# Antibody substitutions against an ABM domain-containing protein

Target, an ABM domain-containing protein from Pseudomonadota: MQKLSIIRFKPKPECFDEFVAGITAFNGSKHRIFHLMRSGDELHAIVIRNSEILTQDAADGVNWLDGQRHLLQEFDAINRHTIALSGDLIHSTIE

Starting antibody Fv, with VH and VL each numbered sequentially: VH: QVQLVQSGAEVKKPGASVKVSCKASGYTFTDDATNWMRQAPGQGLEWMGWIDAKYGVTTYADKFQGRVTFTLDTSISTAYMELSRLRSDDTAVYYCAREEYTRENIIIDKWGQGTLVTVSS VL: DVVMTQSPLSLPVTLGQPASISCRSSQSLLNGFLLNVLHWYLQKPGQSPQLLIYLASNRSWGVPDRFSGSGSGTDFTLKISRVEAEDVGVYYCMQNLHIPATFGQGTKLEIK

Modelled complex:
């Protein structure tokens, strides 16, 4: 039923706060469970979504990201600005 | 408008090499990747590999590894595919295509007109 | 390699009637964003392939709304609600998630 996604970003150092503000504003009305984690120079977004809305929600997020790439560094030639992993949520203590 | 214009048809003998050019216009060549495909007469499409213009990174399908080389000349927005040790079953139309990097998904959206390479004795 | 299996391989259709083409992959085509990296191309006689549908269900620029794509994971469908003469050609599904990228065998659509 529920999916968990971890999306890695590498904001430019001078754009880190701007990107955090942007992703928070974009996501604050769309998902009930949304976490951001800073890990060194990376920002990791953790999102829990129902599988029934995944296609639309993923499309909306990717469309939004197209306008934010100027705030980000690229990881490499294959991944460019994001690295994403998704899987089934098999246990959570968060409601 | 996005355009990919390929070099003209070639006739080669077995054992020779061929180099096909693909000149791009209407987009920022260094933002996107160039893919190469081929289609033997009356057959389906086969992916040969990919070259990224920004990093110069290449990936070749295993079938072509060791015989194909992709290169770029970014000063004239041109990609090249060279296939060596040609065999008669390399007779095909060869296509370049732009892989647009958008929406965090790579989409091969615009194709060149194709280059017929005929390998015959 | 991911095997892409199309059905049918030959599709004779009466003008104005619907058409449906199936594509099945040997592996899931969902990426890390949970988008299906499956595309549909039309190769009209004597032409290079043109993109019809990208990411399973999105019409490319200029593609008429009688074309639609659906499916997820391993099973995908291209539908034409009313076939027109200009729709003649070979339709290919293609996955670009797993290396090497691979195409289906093609479905030749003809007016009968």
């Amino acid at each position: 039923m529920q999916k968990l996604s971890i999306i890695r970003f590498k904001p430019k150092p001078e754009c880190f706060d701007e990107f955090v503000a942007g992703i928070t504003a974009f996501n604050g009305s769309k998902h009930r469970i949304f976490h951001l984690m800073r890990s060194g120079d990376e920002l990791h977004a953790i999102v829990i979504r129902n599988s029934e809305i995944l296609t639309q929600d993923a499309a909306d997020g990717v469309n939004w990201l197209d306008g934010q790439r100027h705030l980000l560094q690229e990881f490499d030639a294959i991944n460019r600005h994001t690295i994403a992993l998704s899987g089934d949520l098999i246990h959570s203590t968060i409601e | 408008q996005v355009q990919l214009v390929q070099s003209g048809a070639e006739v080669k003998k077995p054992g020779a090499s061929v180099k096909v050019s693909c000149k791009a216009s209407g987009y920022t060549f260094t933002d996107d990747a160039t893919n190469w495909m081929r289609q033997a007469p009356g057959q389906g499409l086969e992916w040969m590999g990919w070259i990224d213009a920004k990093y110069g990174v290449t990936t070749y399908a295993d079938k072509f590894q060791g015989r194909v080389t992709f290169t770029l000349d970014t000063s004239i927005s041109t990609a090249y595919m060279e296939l060596s040790r040609l065999r008669s079953d390399d007779t095909a139309v060869y296509y370049c295509a732009r892989e647009e990097y958008t929406r965090e998904n790579i989409i091969i959206d615009k194709w060149g007109q194709g280059t017929l390479v005929t390998v015959s004795s | 390699d991911v095997v892409m299996t199309q059905s049918p391989l030959s599709l004779p259709v009466t003008l104005g009637q619907p058409a449906s083409i199936s594509c099945r992959s040997s592996q899931s085509l969902l990426n890390g964003f949970l988008l299906n990296v499956l595309h549909w191309y039309l190769q009209k006689p004597g032409q290079s392939p043109q993109l019809l549908i990208y990411l399973a269900s999105n019409r490319s620029w200029g593609v008429p709304d009688r074309f639609s794509g659906s499916g997820s994971g391993t099973d995908f469908t291209l539908k034409i609600s009313r076939v027109e003469a200009e729709d003649v050609g070979v339709y290919y599904c293609m996955q670009n998630l797993h290396i090497p990228a691979t195409f289906g065998q093609g479905t030749k659509l003809e007016i009968k």

All structures and binding outcomes here come from computation, not from experiment.

## Step 1: VH Val57Leu

The starting design, the first incumbent, has no reliable pose from which to read contacts. Does lengthening Val57 in CDR-H2 to leucine help?

Prediction: The variant comes out behind and is dropped. Its placement is also uncertain, so contacts offer no explanation.

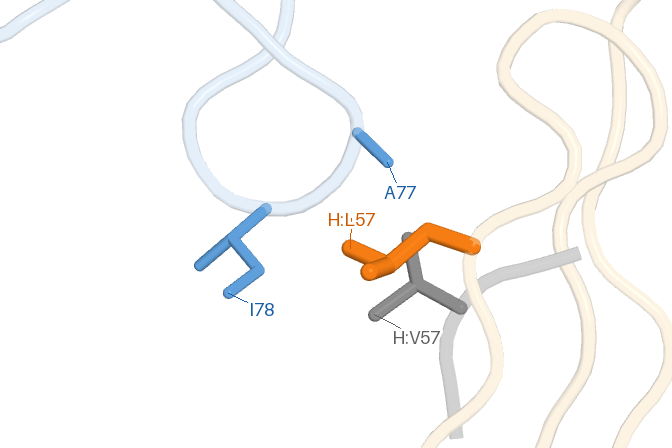
VH Val57Leu, with the old side chain gray, the new one orange, and target Ala77 and Ile78 blue. Here and below, any dashes link polar atoms that lie close in one sampled model; the discussion ignores those that don't recur across predictions.

## Step 2: VH Trp50Thr

Trp50 in CDR-H2 likewise has no known partners. What happens when a small, polar threonine replaces its large ring?

Prediction: Threonine falls behind the incumbent. The pose remains unresolved, and so does the cause.

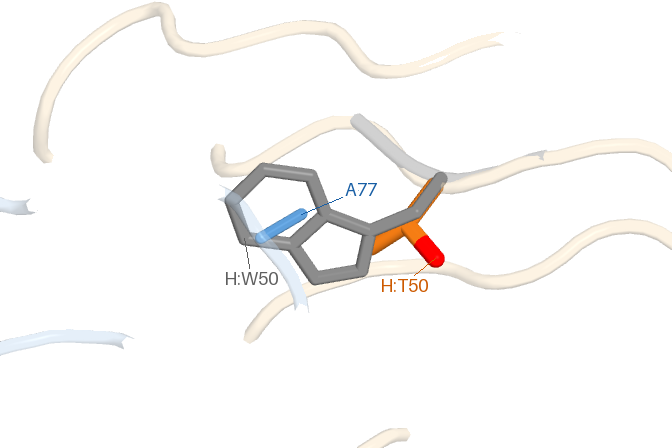
VH Trp50Thr near target Ala77, with the old binder overlaid on the new pose.

## Step 3: VH Trp50Val

Does valine, shaped like threonine but nonpolar, suit the same position?

Prediction: It too comes out behind, without a dependable pose. Both small replacements lose, which suggests that tryptophan's bulk matters, and Trp50 stays.

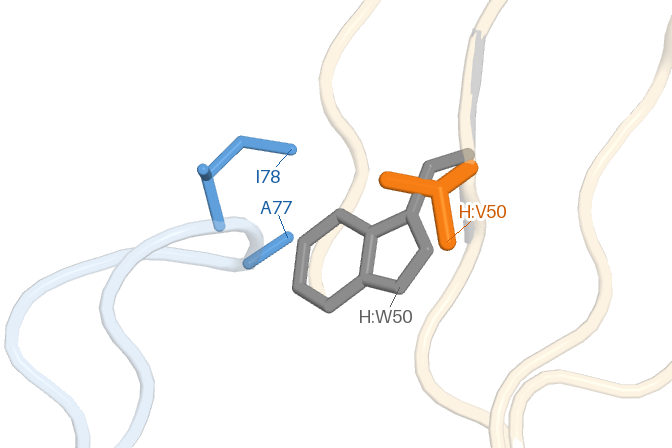
VH Trp50Val near target Ala77 and Ile78, with the old binder overlaid on the new pose.

## Step 4: VH Thr102Lys + VH Glu104Gly

Neither CDR-H3 residue has established contacts. What follows from adding a positive charge at 102 and removing a negative one at 104?

Prediction: The pair comes out far ahead and becomes the incumbent. Lys102 grazes target Asp66 and Arg69, while Gly104 brushes target Val62, Asp66 and Thr82. The charge change may suit the acidic Asp66, but such light contacts explain little, and this step cannot separate the two substitutions.

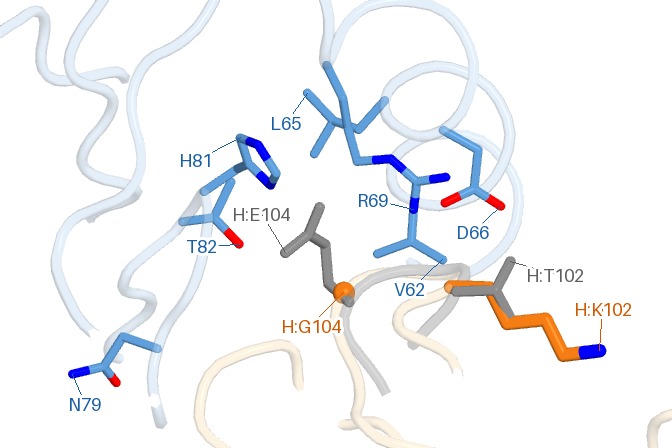
VH Thr102Lys + VH Glu104Gly, with target Val62, Asp66, Arg69 and Thr82.

## Step 5: VH Gly104Glu

Gly104 only skims target Val62, Asp66 and Thr82. What if glutamate returns while VH Lys102 stays?

Prediction: This variant moves far ahead and is the new incumbent. Glu104 packs against target Val62, Leu65 and Thr82, forms a salt bridge with Arg69 and hydrogen-bonds to Thr82. Elsewhere, VL Gly32 gains a backbone-to-backbone hydrogen bond with target Ser86, and VL Phe33 reaches target Ile7.

These gains apparently outweigh the nearby like charge of target Asp66 and the loss of VH Tyr101's hydrogen bonds to target Arg69 and Thr82. Only VH Thr102Lys now differs from the start, so it accounts for the net advance.

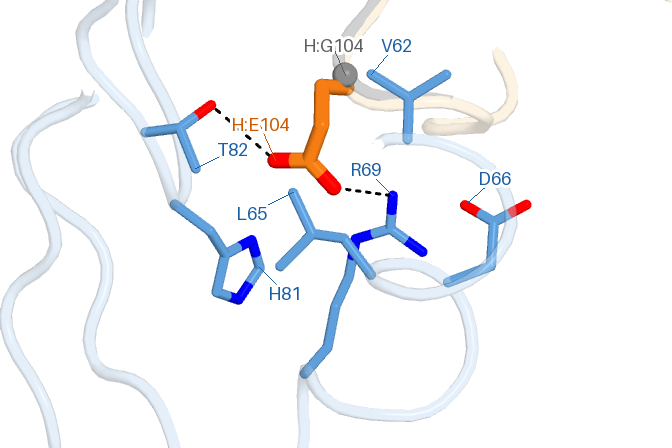
VH Gly104Glu, with target Val62, Leu65, Asp66, Arg69 and Thr82.

## Step 6: VH Ile106Trp

Ile106 in CDR-H3 makes only glancing contact with target Ile78. How does a much larger tryptophan fare?

Prediction: It finishes about level and is not kept. Trp106 hydrogen-bonds to the backbone of target Ile78 and rests against Arg80. VH Trp50, Lys54 and Tyr101 gain contacts with target Ile78, Glu74 and Asn79, respectively.

Losses seem to cancel these gains: VH Tyr101 leaves target His81, VH Glu104 stops packing against target Thr82, and VL Gly32 loses its backbone pairing with target Ser86.

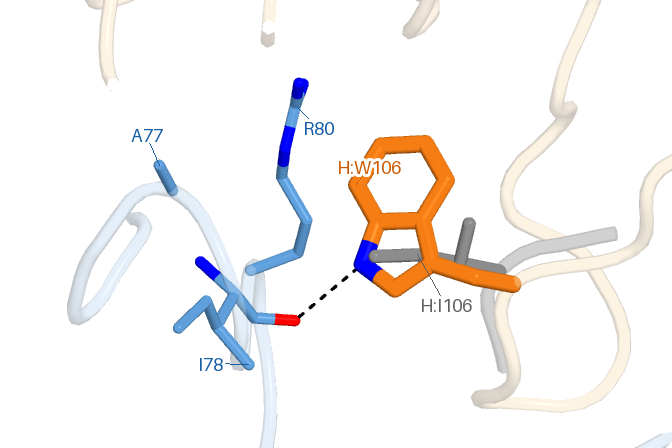
VH Ile106Trp, with target Ala77, Ile78 and Arg80.

## Step 7: VH Glu104Asp

Glu104 bridges to target Arg69 and touches Val62, Leu65 and Thr82. Can the same charge on a shorter side chain serve?

Prediction: Aspartate lands far behind, so Glu104 stays. It keeps the contacts with target Val62 and Thr82 but loses the salt bridge and the Leu65 packing, so reach probably matters. New contacts from VH Tyr101 to target Arg69 and from VL Phe33 to target Leu65 do not compensate.

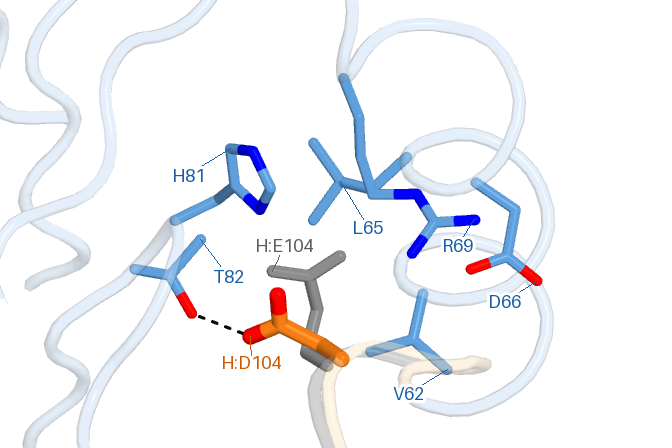
VH Glu104Asp, with target Val62, Leu65, Arg69 and Thr82.

## Step 8: VL Leu30Phe

Leu30 in CDR-L1 has no consistent contact with the target. Does an aromatic ring here make a difference?

Prediction: The incumbent stays far ahead. Phe30 finds no steady partner either, and VL Gly32 loses its backbone pairing with target Ser86. That bond also disappears in step 6 at no net cost, so it is an incomplete explanation. The ring may disturb the loop's shape.

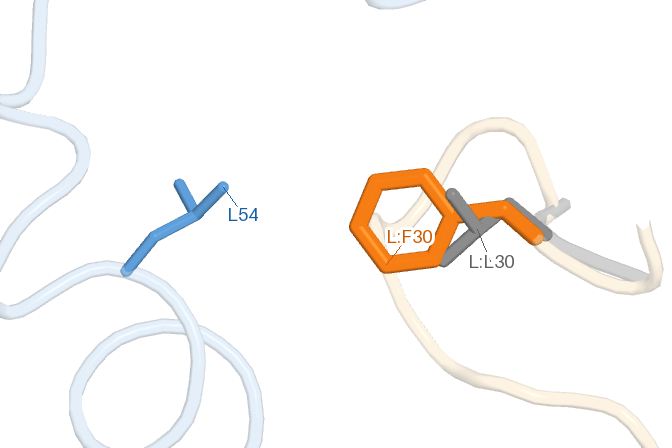
VL Leu30Phe, with target Leu54.

## Step 9: VL Leu34Asn

Leu34 in CDR-L1 lies against target Lys3, Leu54 and Ser86. What does a polar asparagine do there?

Prediction: Asparagine comes out ahead and is carried forward. It retains only the contact with target Leu54, while neighbouring VL Leu35 gains packing against target Ala59. An amide may suit this partly polar patch and let the loop settle against the target helix.

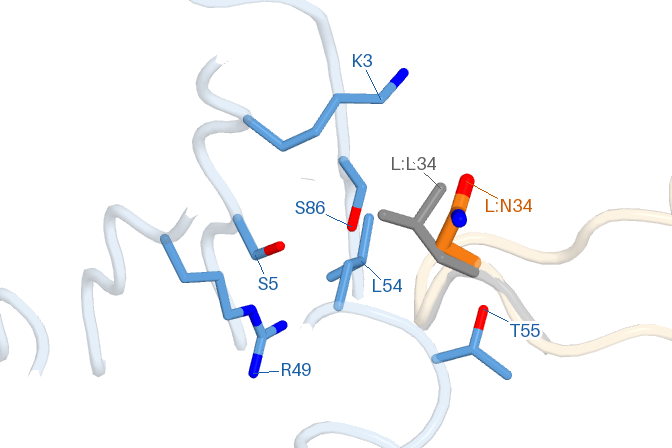
VL Leu34Asn, with target Lys3, Leu54 and Ser86.

## Step 10: VH Ile106Trp

Ile106 still just brushes target Ile78. Does tryptophan behave differently with VL Asn34 in place?

Prediction: The result is again roughly a tie, and Ile106 remains. Trp106 engages target Ile78 and Arg80, with the same gains elsewhere as in step 6. The likely offset is that VH Tyr101, VL Gly32 and VL Leu35 lose interactions with target His81, Ser86 and Ala59, respectively.

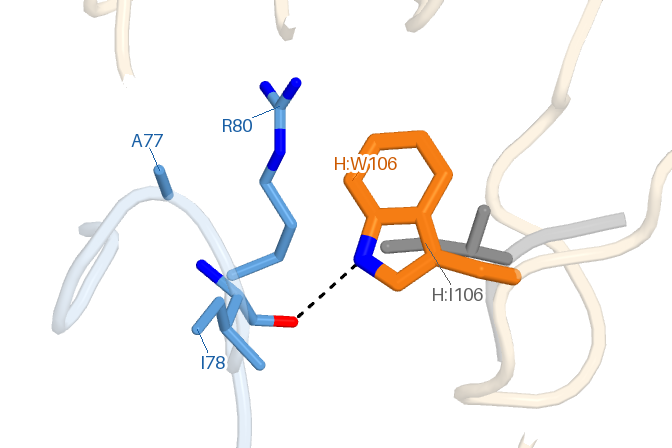
VH Ile106Trp beside target Ala77, Ile78 and Arg80.

## Step 11: VH Arg103Tyr

Arg103 in CDR-H3 packs against target Val62 and Asn63, hydrogen-bonds to Asn63, and makes both a salt bridge and a backbone hydrogen bond with Asp66. Can tyrosine stand in?

Prediction: It falls far behind and is dropped. The packing and backbone bond survive, but the salt bridge and the bond to target Asn63 vanish. Arginine's charged, hydrogen-bonding tip appears to be what suits this helix.

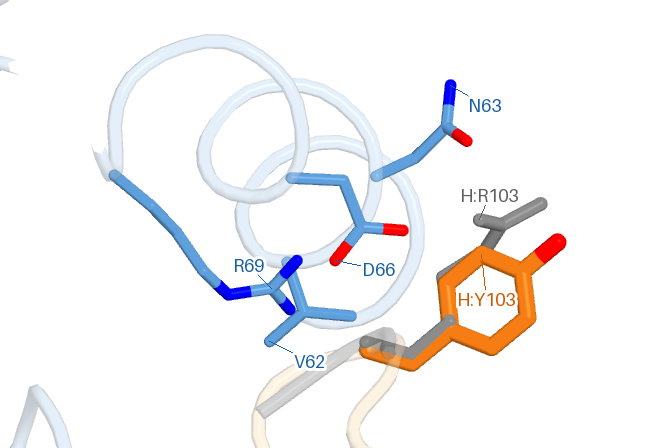
VH Arg103Tyr, with target Val62, Asn63 and Asp66.

## Step 12: VL Phe33Leu

Phe33 in CDR-L1 sits against target Ile7, Val62, Thr82 and Ala84. How does leucine, also hydrophobic but smaller, compare?

Prediction: Leucine comes out far behind, and the antibody can no longer be placed reliably. Phe33 stays; its broad ring is probably needed to span this mostly nonpolar patch between helix and strands.

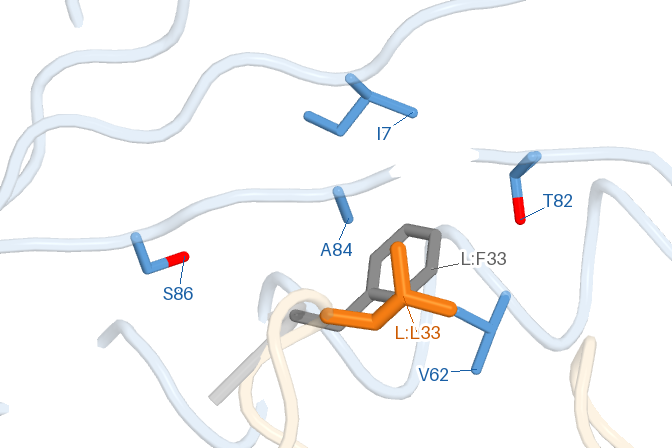
VL Phe33Leu overlaid on the earlier pose, with target Ile7, Val62, Thr82 and Ala84.

## Step 13: VH Tyr55Trp

Tyr55 in CDR-H2 hydrogen-bonds to target Glu74 and lies along Glu74, Asp76 and Ala77. What does a larger ring change?

Prediction: The two run about even, and tyrosine is retained. Trp55 preserves those interactions and adds target Phe75. This target loop seems to accept either aromatic hydrogen-bond donor.

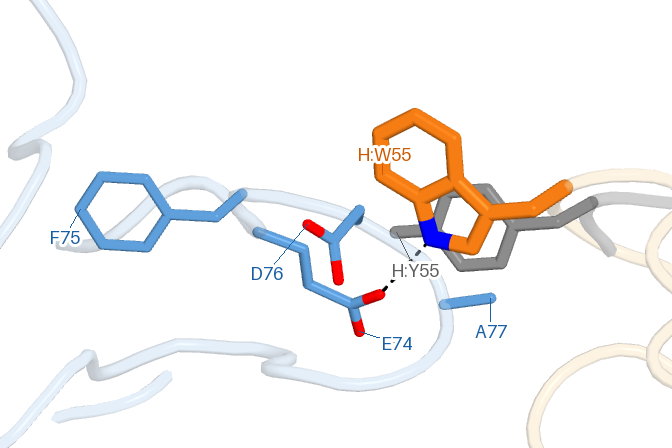
VH Tyr55Trp, with target Glu74, Phe75, Asp76 and Ala77.

## Step 14: VH Gly56Arg + VL Ser60Ala

Neither Gly56 in CDR-H2 nor Ser60 in CDR-L2 touches the target consistently. What happens when one gains a long, charged side chain and the other loses its hydroxyl?

Prediction: The pair ends far behind and is discarded. Its pose is uncertain, so contacts cannot explain the drop, and this step cannot assign it to either substitution.

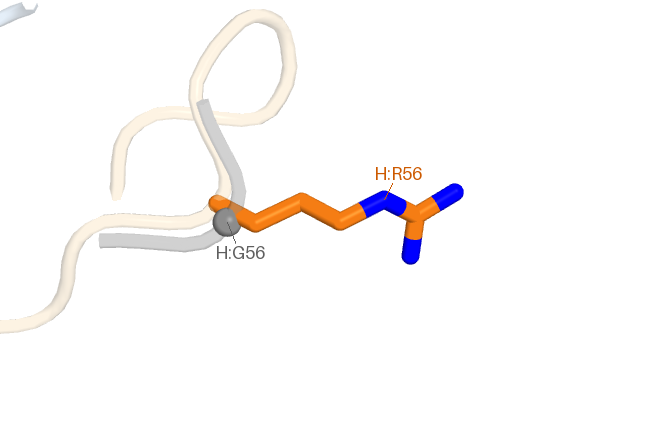
VH Gly56Arg overlaid on the earlier pose, with no target residue near enough to draw.

## Step 15: VH Gly56Arg + VH Ile106Trp

Gly56 has no regular partner, and Ile106 grazes target Ile78. How do arginine and tryptophan fare together?

Prediction: They come out about level with the incumbent, which stays. Arg56 makes no lasting contact, and Trp106 brings its earlier gains, while VH Tyr101 loses target His81 and VL Leu35 loses target Ala59. Since Arg56 is tolerated here, the drop in step 14 may reflect VL Ser60Ala or that particular combination.

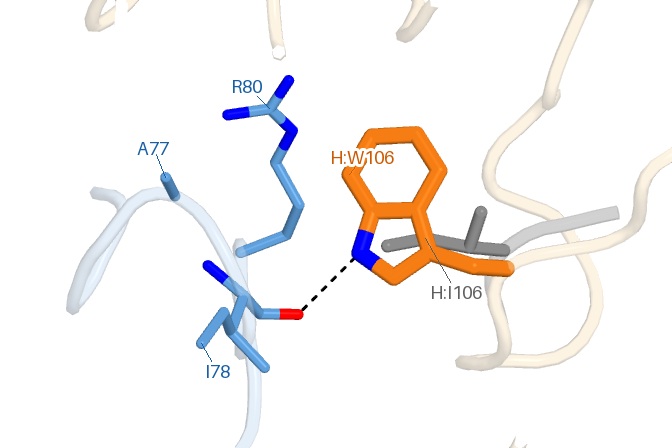
VH Ile106Trp near target Ala77, Ile78 and Arg80.

## Step 16: VH Tyr101Phe

Tyr101 in CDR-H3 nestles against target Arg69, Arg80 and His81. Does its hydroxyl matter?

Prediction: Without it the design comes out far behind, so tyrosine stays. Phe101 keeps target Arg69 and Arg80 but loses His81, and the pose shifts. The hydroxyl may help orient the ring in these polar surroundings, although it shows no steady hydrogen bond to the target in the incumbent.

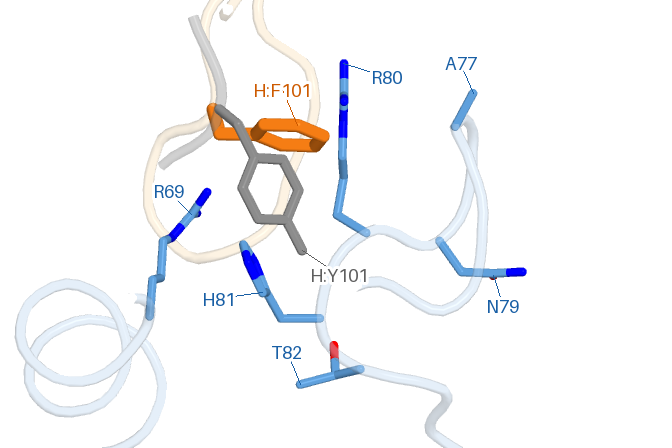
VH Tyr101Phe, with target Arg69, Arg80 and His81.

## Step 17: VH Tyr101Ile + VH Arg103His

Tyr101 contacts target Arg69, Arg80 and His81, while Arg103 engages target Val62, Asn63 and Asp66. Can two smaller residues fill these roles?

Prediction: The variant trails far behind and is dropped. Ile101 packs against target Arg69 and Arg80 and adds a backbone hydrogen bond with Arg69, but misses His81. His103 trades the salt bridge with target Asp66 for a hydrogen bond and loses the bond to Asn63. These losses echo steps 11 and 16, so both substitutions may contribute.

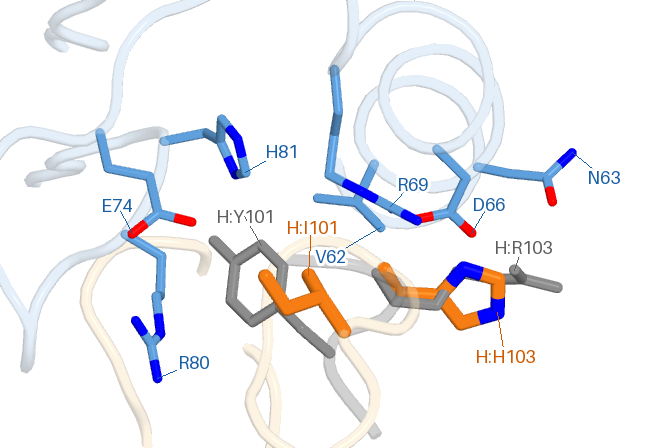
VH Tyr101Ile + VH Arg103His, with target Asn63, Asp66, Arg69, Arg80 and His81.

## The final design: VH Thr102Lys + VL Leu34Asn

The incumbent from step 9 is the best overall. It comes out far ahead of the start in the prediction, with a confidently modelled interface.

Final sequences: VH: QVQLVQSGAEVKKPGASVKVSCKASGYTFTDDATNWMRQAPGQGLEWMGWIDAKYGVTTYADKFQGRVTFTLDTSISTAYMELSRLRSDDTAVYYCAREEYKRENIIIDKWGQGTLVTVSS VL: DVVMTQSPLSLPVTLGQPASISCRSSQSLLNGFNLNVLHWYLQKPGQSPQLLIYLASNRSWGVPDRFSGSGSGTDFTLKISRVEAEDVGVYYCMQNLHIPATFGQGTKLEIK

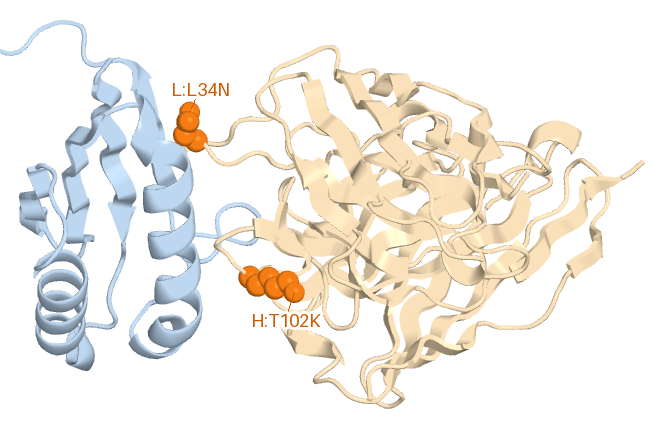
The final complex, with the target pale blue, the binder pale orange, and the side chains changed by VH Thr102Lys + VL Leu34Asn as orange spheres.

## What this target wants from a binder

The predictions favor a CDR-H3 with long, charged side chains that complement the target helix: VH Arg103 for target Asp66, and VH Glu104 for target Arg69. They also favor tyrosine at VH 101, against target Arg69, Arg80 and His81, and lysine at VH 102 despite its scant direct contact.

In CDR-L1, the preferred arrangement puts the VL Phe33 ring on target Ile7, Val62, Thr82 and Ala84, and pairs the VL Gly32 backbone with target Ser86. Polar VL Asn34 meets target Leu54, and nonpolar VL Leu35 covers target Ala58, Ala59 and Val62. In CDR-H2, VH Lys54 forms a salt bridge with target Glu74, tyrosine or tryptophan serves at VH 55, and VH Val57 rests on target Ala77.

The predictions disfavor shortening VH Glu104, removing the charge of VH Arg103, or losing the VH Tyr101 hydroxyl or the VL Phe33 ring. Phenylalanine at VL 30 also fares poorly, as do leucine at VH 57 and small residues at VH 50 in the starting design. Extra bulk at VH 55 or 106 adds local contacts without improving predicted binding.